Mutating a nanobody against a bacterial quinol monooxygenase

The starting design is a nanobody (VHH) of 121 residues that sits against a short helix and the adjoining loop and strand of its target, a bacterial quinol monooxygenase. All structures and binding outcomes here come from computation, and none has been measured.

Target sequence: MIHVVATVELNPGTREAFLAEFNKLVPTVLAEVGCVSYTPTIDFEPAIPGQTAMGPDRVVVVEQWQSIENLAAHGAAPHMKAYRQAVKPYVRGMELRILQAA

Starting nanobody: QVQLVESGGGLVQAGGSLRLSCAASGFTLSNYANHWYRQAPGKEREWVAAITRSGDATHYADSVKGRFTISRDNAKNTVYLQMNSLKPEDTAVYYCNVMRISLSGEETNYWGQGTQVTVSS

Here is the predicted structure of the unmutated complex.
Amino acid sequence: MIHVVATVELNPGTREAFLAEFNKLVPTVLAEVGCVSYTPTIDFEPAIPGQTAMGPDRVVVVEQWQSIENLAAHGAAPHMKAYRQAVKPYVRGMELRILQAA
Amino acid sequence: QVQLVESGGGLVQAGGSLRLSCAASGFTLSNYANHWYRQAPGKEREWVAAITRSGDATHYADSVKGRFTISRDNAKNTVYLQMNSLKPEDTAVYYCNVMRISLSGEETNYWGQGTQVTVSS
């Protein structure tokens, strides 16, 4: 089981537009062999004591993949290339954490 | 022969509930991601809900979150959409869809015939 946390840094005011494109992608990614889960997330509302806010210009994608081979195929997939092009006007940067159980 | 057959549509008053079913034959649903889509008259088909191959994760469009629940019964080879707190805006033909993309990028994609849901005010 491979866990992925992808933090997407967005240009100010573009999160709604980004999520509209991202939500079109989700059904296709869920159909990939080895995809266990693929969920865009934002800050929980209302805020809970002790919560560190990511803010309005971030989306954290929480993912689970059966294997690193599945994750590699995902990264190279044509639908991911199309998605990256579609969201390019909104994205300032991305930080990728690829994790395994301790 | 691969088939997806939706059922459970009908006429319901706003605030009411319906449960849609999609029965698969000729293949095993849990080998695919399972989706519900809908299409209102004069509009493009829109995604509504998804359940993963493992069944561990579900996803919903913003317009239905908290009101709709997708689930799957592997023993019956059937996927469901429980629709609560229905609104006139939910009026559409609802389609069952299954999809898989192989490691080599080969897409398998099947659609049902659709079932009409009409929500009156």

Numbering runs sequentially along each chain and follows no antibody scheme. The nanobody's H35 and framework W47 rest on target P27, and H35 also hydrogen-bonds to that proline's backbone. In CDR1, A33 touches target A31, while H59 in CDR2 lies against target L30, Y38 and T39. From CDR3, M99, R100, I101 and L103 together cover target T28, A31, E32, V33 and N70, with I101 making backbone hydrogen bonds to target A31 and V33.

Every mutation is in the nanobody. Each mutant is made from and compared with the working design, which is the best so far and initially the starting sequence.

In the computational model, does L103→W, at a CDR3 leucine touching target N70, tighten or loosen the complex? It loosens it. The mutant has no reliably predicted placement on the target, so its contacts cannot be read. The broad indole ring may be too bulky for this spot, and leucine stays.

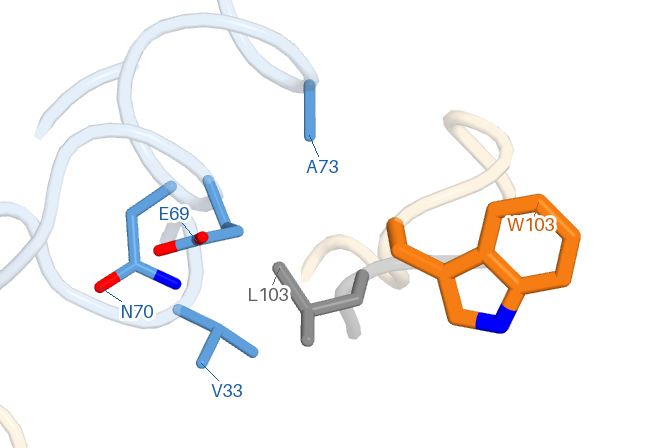
L103→W near target V33, E69, N70 and A73, with the old side chain gray, the new one orange and target residues blue. Here and below, any dashes link polar atoms that lie close in one sampled model; the description keeps to bonds found in a majority of the models.

Is R53→E, at a CDR2 arginine that only grazes target V33 and G34, good or bad for predicted binding? Good, and E53 enters the working design. Glutamate grazes the same two residues, while the nanobody's T52 gains contact with target V36. With no new bond from the glutamate, the benefit may come from removing arginine and letting the loop settle.

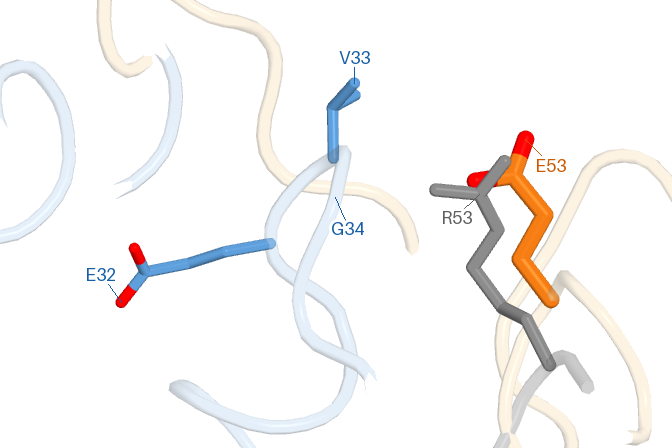
R53→E beside target E32, V33 and G34.

What's the predicted binding verdict on G105→K, at a CDR3 glycine with no lasting target contact? Strongly unfavorable, and glycine stays. The model no longer docks the nanobody with confidence. Contacts offer no explanation, but glycine allows backbone angles that other residues resist, and CDR3 may need that freedom.

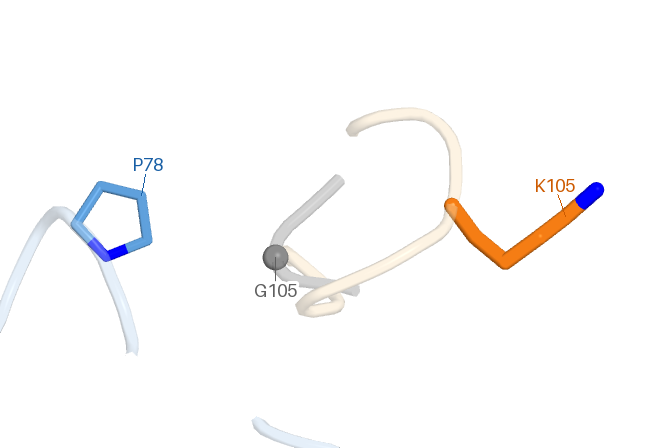
G105→K, overlaid on the working design's pose, with target P78.

Does A57→V, at a CDR2 alanine just brushing target V36, tighten or loosen the modelled complex? It tightens it, and V57 is carried forward. Valine rests against target V36 and S37, and the nanobody's H59 gains a hydrogen bond to the backbone of target Y38. A side chain slightly larger than alanine seems to engage this strand better.

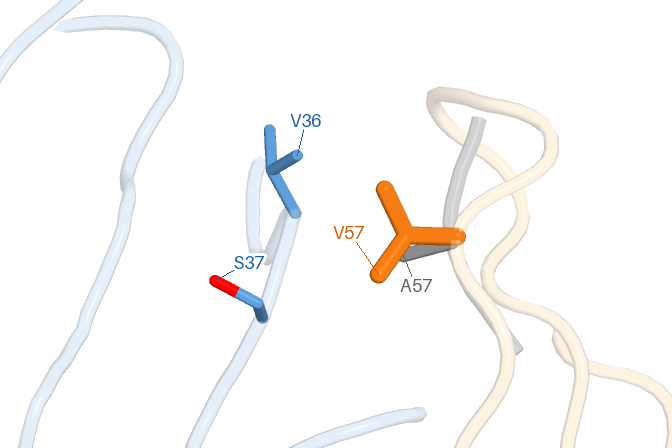
A57→V against target V36 and S37.

Is S54→D, at a CDR2 serine resting on target Q66, expected to be good or bad for binding? Very bad, so serine remains. Aspartate makes only glancing contact with target V36 and Q66, and the nanobody's H59 loses its bond to target Y38. A carboxylate is costly to strip of water, and with no positive partner among these contacts it may shift the loop.

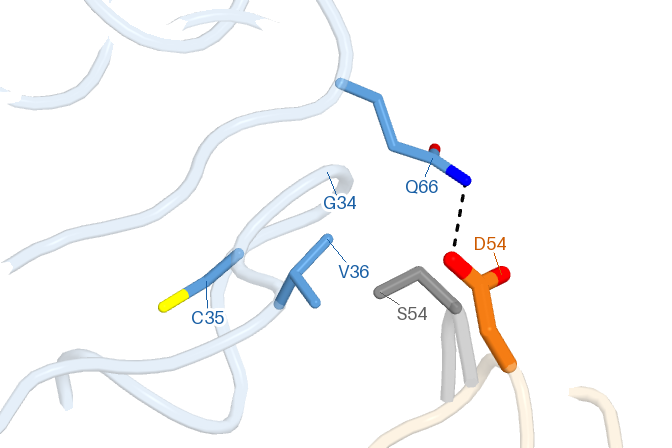
S54→D near target G34, C35, V36 and Q66.

What's the computed verdict on H59→N, where histidine now touches target L30 and S37 and bonds to the backbone of target Y38? Unfavorable: binding is predicted to weaken, and histidine is kept. Asparagine preserves the hydrogen bond and the L30 contact but loses S37. The smaller amide probably covers less of the strand than the ring does.

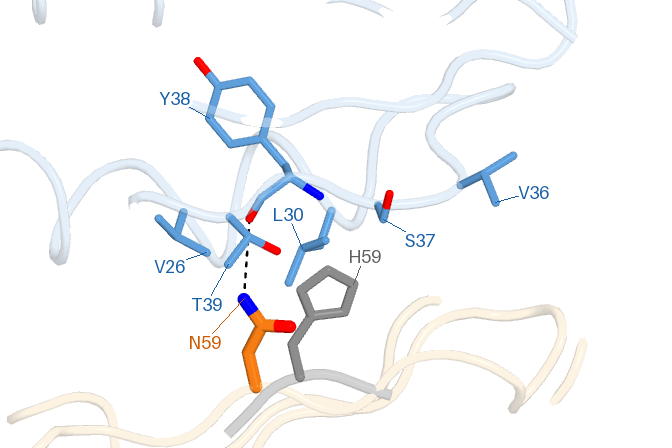
H59→N among target L30, V36, S37, Y38 and T39.

In the model, does A33→I, at the CDR1 alanine touching target A31, tighten or loosen the complex? It loosens it greatly, and alanine stays. No dependable binding arrangement emerges. Two alanines in contact suggest a close approach, with little room for a larger, branched side chain.

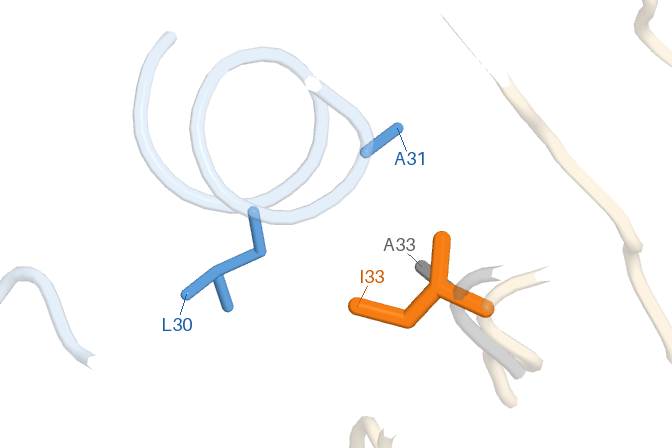
A33→I facing target L30 and A31.

Good or bad for predicted binding: R100→K, at the CDR3 arginine lying on target V33? Neither, so the working design keeps arginine. Lysine touches the same valine, while the nanobody's S54 gains target V36 and its M99 loses target T28. One long, positively charged side chain apparently stands in for the other.

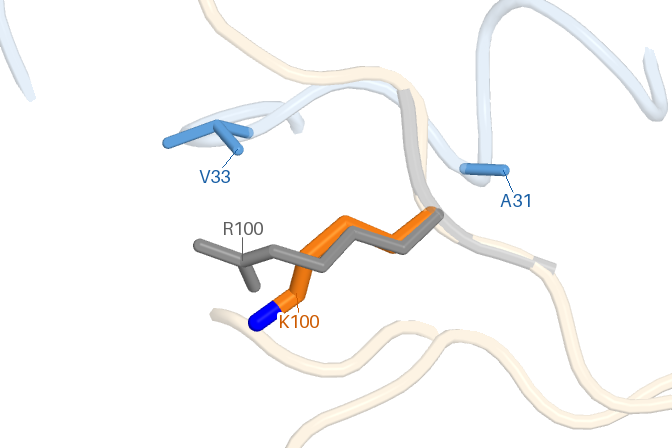
R100→K beside target A31 and V33.

What's the predicted verdict on R100→M, which gives that same V33-contacting position an uncharged chain? Strongly unfavorable, and arginine again stays. The mutant's position on the target becomes uncertain. Since lysine is tolerated and methionine is not, positive charge or a water-friendly tip seems to matter, although the contacts reveal no salt bridge to explain it.

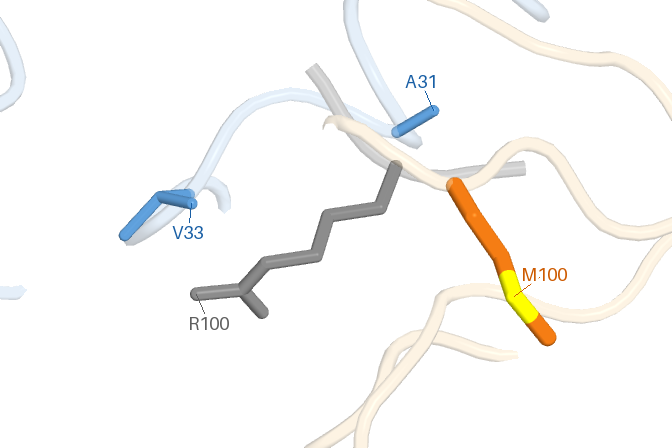
R100→M, overlaid on the working design's pose, with target A31 and V33.

Does H59→F, replacing the histidine that touches target L30 and S37 and bonds to target Y38, tighten or loosen the computed complex? It loosens it sharply and is discarded. Phenylalanine keeps both packing contacts but has no side-chain group for the hydrogen bond, and the nanobody's V57 loses target V36. Together with the asparagine mutant, this suggests that histidine supplies both a ring and a polar bond, with the bond mattering more.

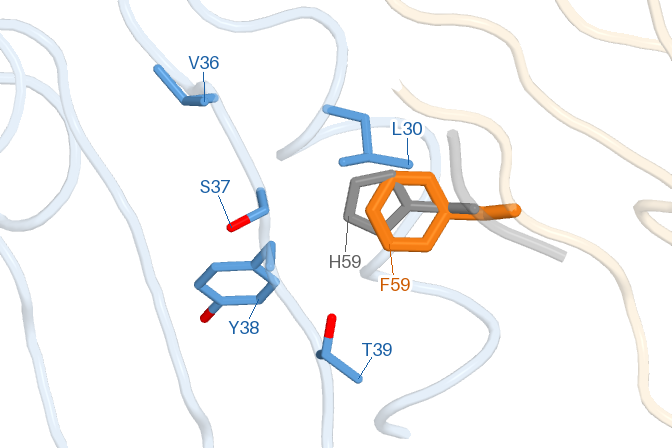
H59→F among target L30, V36, S37, Y38 and T39.

Is L103→V, at a leucine that now leans on target V33, good or bad for modelled binding? Neither, and leucine is retained. Valine touches target A73 instead. This position seems to accept either modest aliphatic side chain, even though it fares poorly with tryptophan.

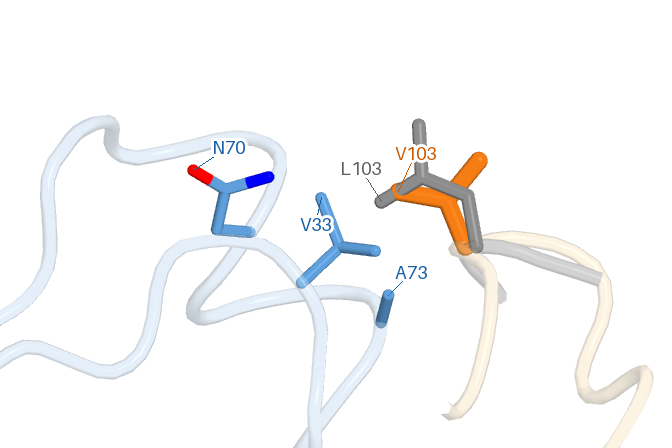
L103→V near target V33, N70 and A73.

What's the predicted verdict on M99→Y, at the CDR3 methionine lying across target T28 and A31? Strongly unfavorable, so methionine stays. The model finds no convincing way to seat this mutant. Methionine can bend to follow a helix surface, whereas a wide, rigid phenol ring probably cannot fit the same space.

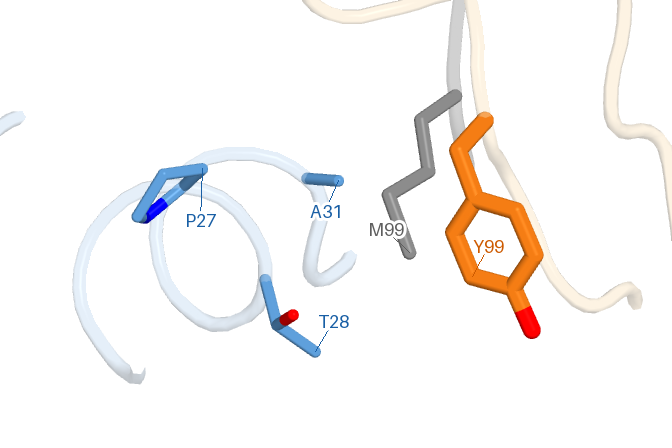
M99→Y, overlaid on the working design's pose, with target P27, T28 and A31.

Does I101→Q tighten or loosen the modelled complex, given that isoleucine touches target T28, A31, E32 and H79 and pairs its backbone with target A31 and V33? It loosens it greatly and is dropped. The predicted docking becomes unreliable. Glutamine has the same backbone groups, so the likely loss is the compact, nonpolar side chain that fits among these residues.

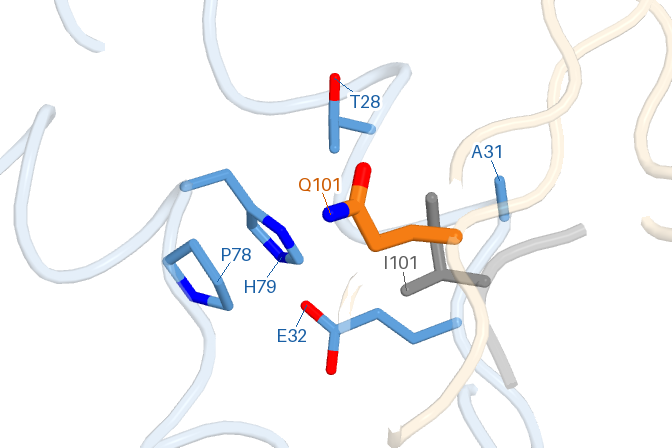
I101→Q among target T28, A31, E32, P78 and H79.

Good or bad for predicted binding: G55→L, at a CDR2 glycine that makes no consistent contact with the target? Good, and L55 joins the working design. Leucine settles on target V36, which the nanobody's S54 now touches too. Covering more of this valine with a nonpolar side chain plausibly explains the gain.

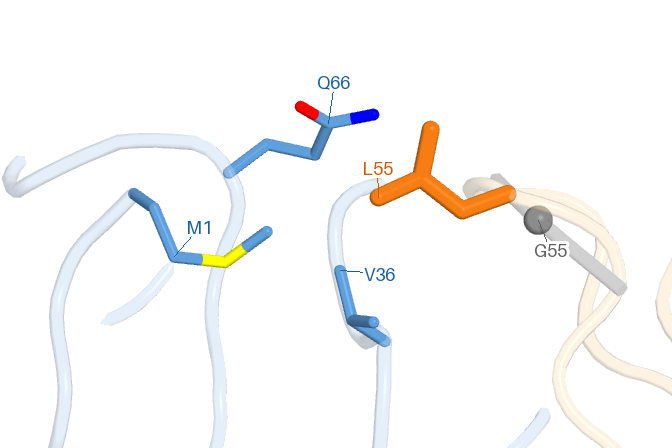
G55→L near target M1, V36 and Q66.

What's the computed verdict on E53→L, at the glutamate skimming target G34? Indifferent: predicted binding hardly changes, and glutamate stays. Leucine reaches target A31 and V33, and the nanobody's S54 gains hydrogen bonds to target Q66 and the G34 backbone. However, its T52 and H59 lose their bonds to the backbones of target V36 and Y38, respectively. These changes may cancel, and the tie suggests that position 53 does not need a negative charge.

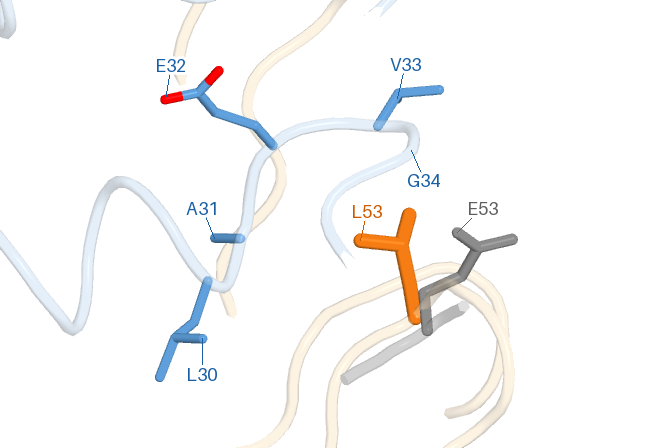
E53→L beside target L30, A31, E32, V33 and G34.

In the model, does V57→S, at the valine resting on target V36, tighten or loosen the complex? It tightens it, and S57 is adopted. Serine keeps the contact and adds a hydrogen bond to the V36 backbone. The nanobody's W47 gains target L30, and its S54 trades packing on target V36 for bonds to target Q66 and the G34 backbone, while T52 and H59 lose their bonds to target V36 and Y38. Serine probably suits the strand because it both touches it and bonds to it, though the wider rearrangement may contribute.

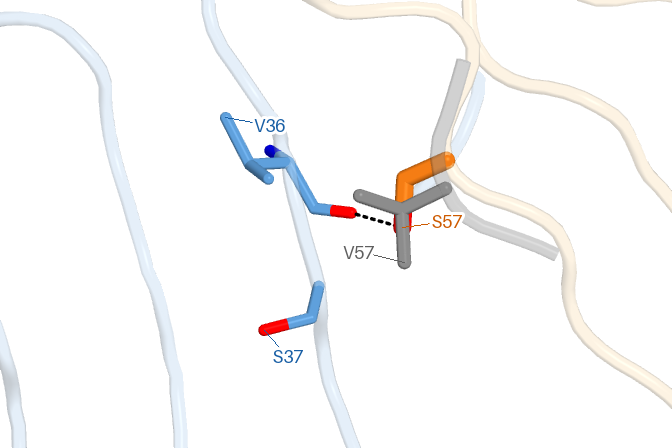
V57→S against target V36 and S37.

Is I101→W, at the isoleucine nestled among target T28, A31, E32 and H79, good or bad for predicted binding? Very bad, and isoleucine stays. Tryptophan keeps both backbone bonds and touches target E32, P78 and H79, but leaves T28 and A31. The nanobody's W47 also loses target L30, and its S54 loses the bond to target Q66. With glutamine also faring badly, the site appears to select for size and shape as well as nonpolar character.

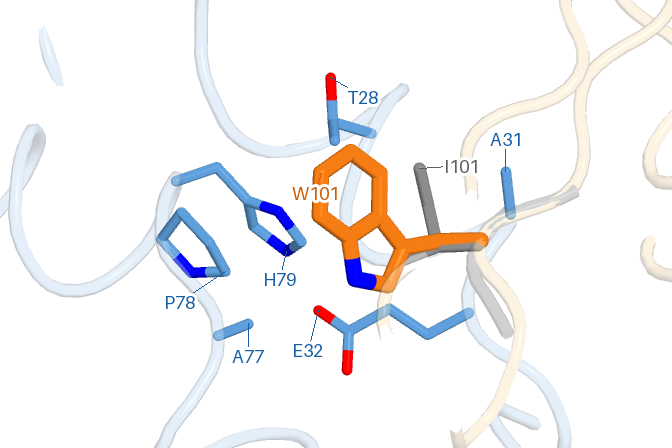
I101→W among target T28, A31, E32, P78 and H79.

The best design overall carries R53→E/G55→L/A57→S, all in CDR2, with position 57 reached by way of valine. Its predicted binding is far better than that of the starting design, and its interface is modelled with confidence.

Final nanobody: QVQLVESGGGLVQAGGSLRLSCAASGFTLSNYANHWYRQAPGKEREWVAAITESLDSTHYADSVKGRFTISRDNAKNTVYLQMNSLKPEDTAVYYCNVMRISLSGEETNYWGQGTQVTVSS

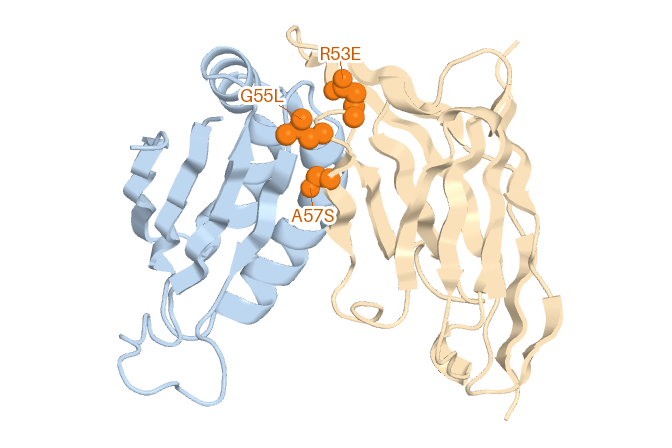
The whole final complex, with the target pale blue, the nanobody pale orange and the side chains that differ from the start as orange spheres.

Against the target's stretch from P27 to V33, the predictions favor a close fit: a small alanine at nanobody position 33, a flexible methionine at 99, and an isoleucine at 101 whose backbone pairs with the target's. Position 100 does best with arginine or lysine, 103 with leucine or valine, and 105 with glycine. The nanobody's H35 and W47 also hold this helix, but are untested.

Along the target's G34 to Y38 and nearby Q66, the predictions favor small hydrogen-bonding serines at nanobody positions 54 and 57, and a leucine at 55 to cover target V36. Position 59 prefers histidine, which in the final model packs against target L30 and S37 and bonds to the V36 backbone. Glutamate and leucine serve about equally at 53.

The predictions disfavor added bulk at nanobody positions 33, 99, 101 and 103, glutamine at 101, and uncharged methionine at 100. They also argue against arginine at 53, aspartate at 54, lysine at 105, and giving up either the ring or the hydrogen bond at 59.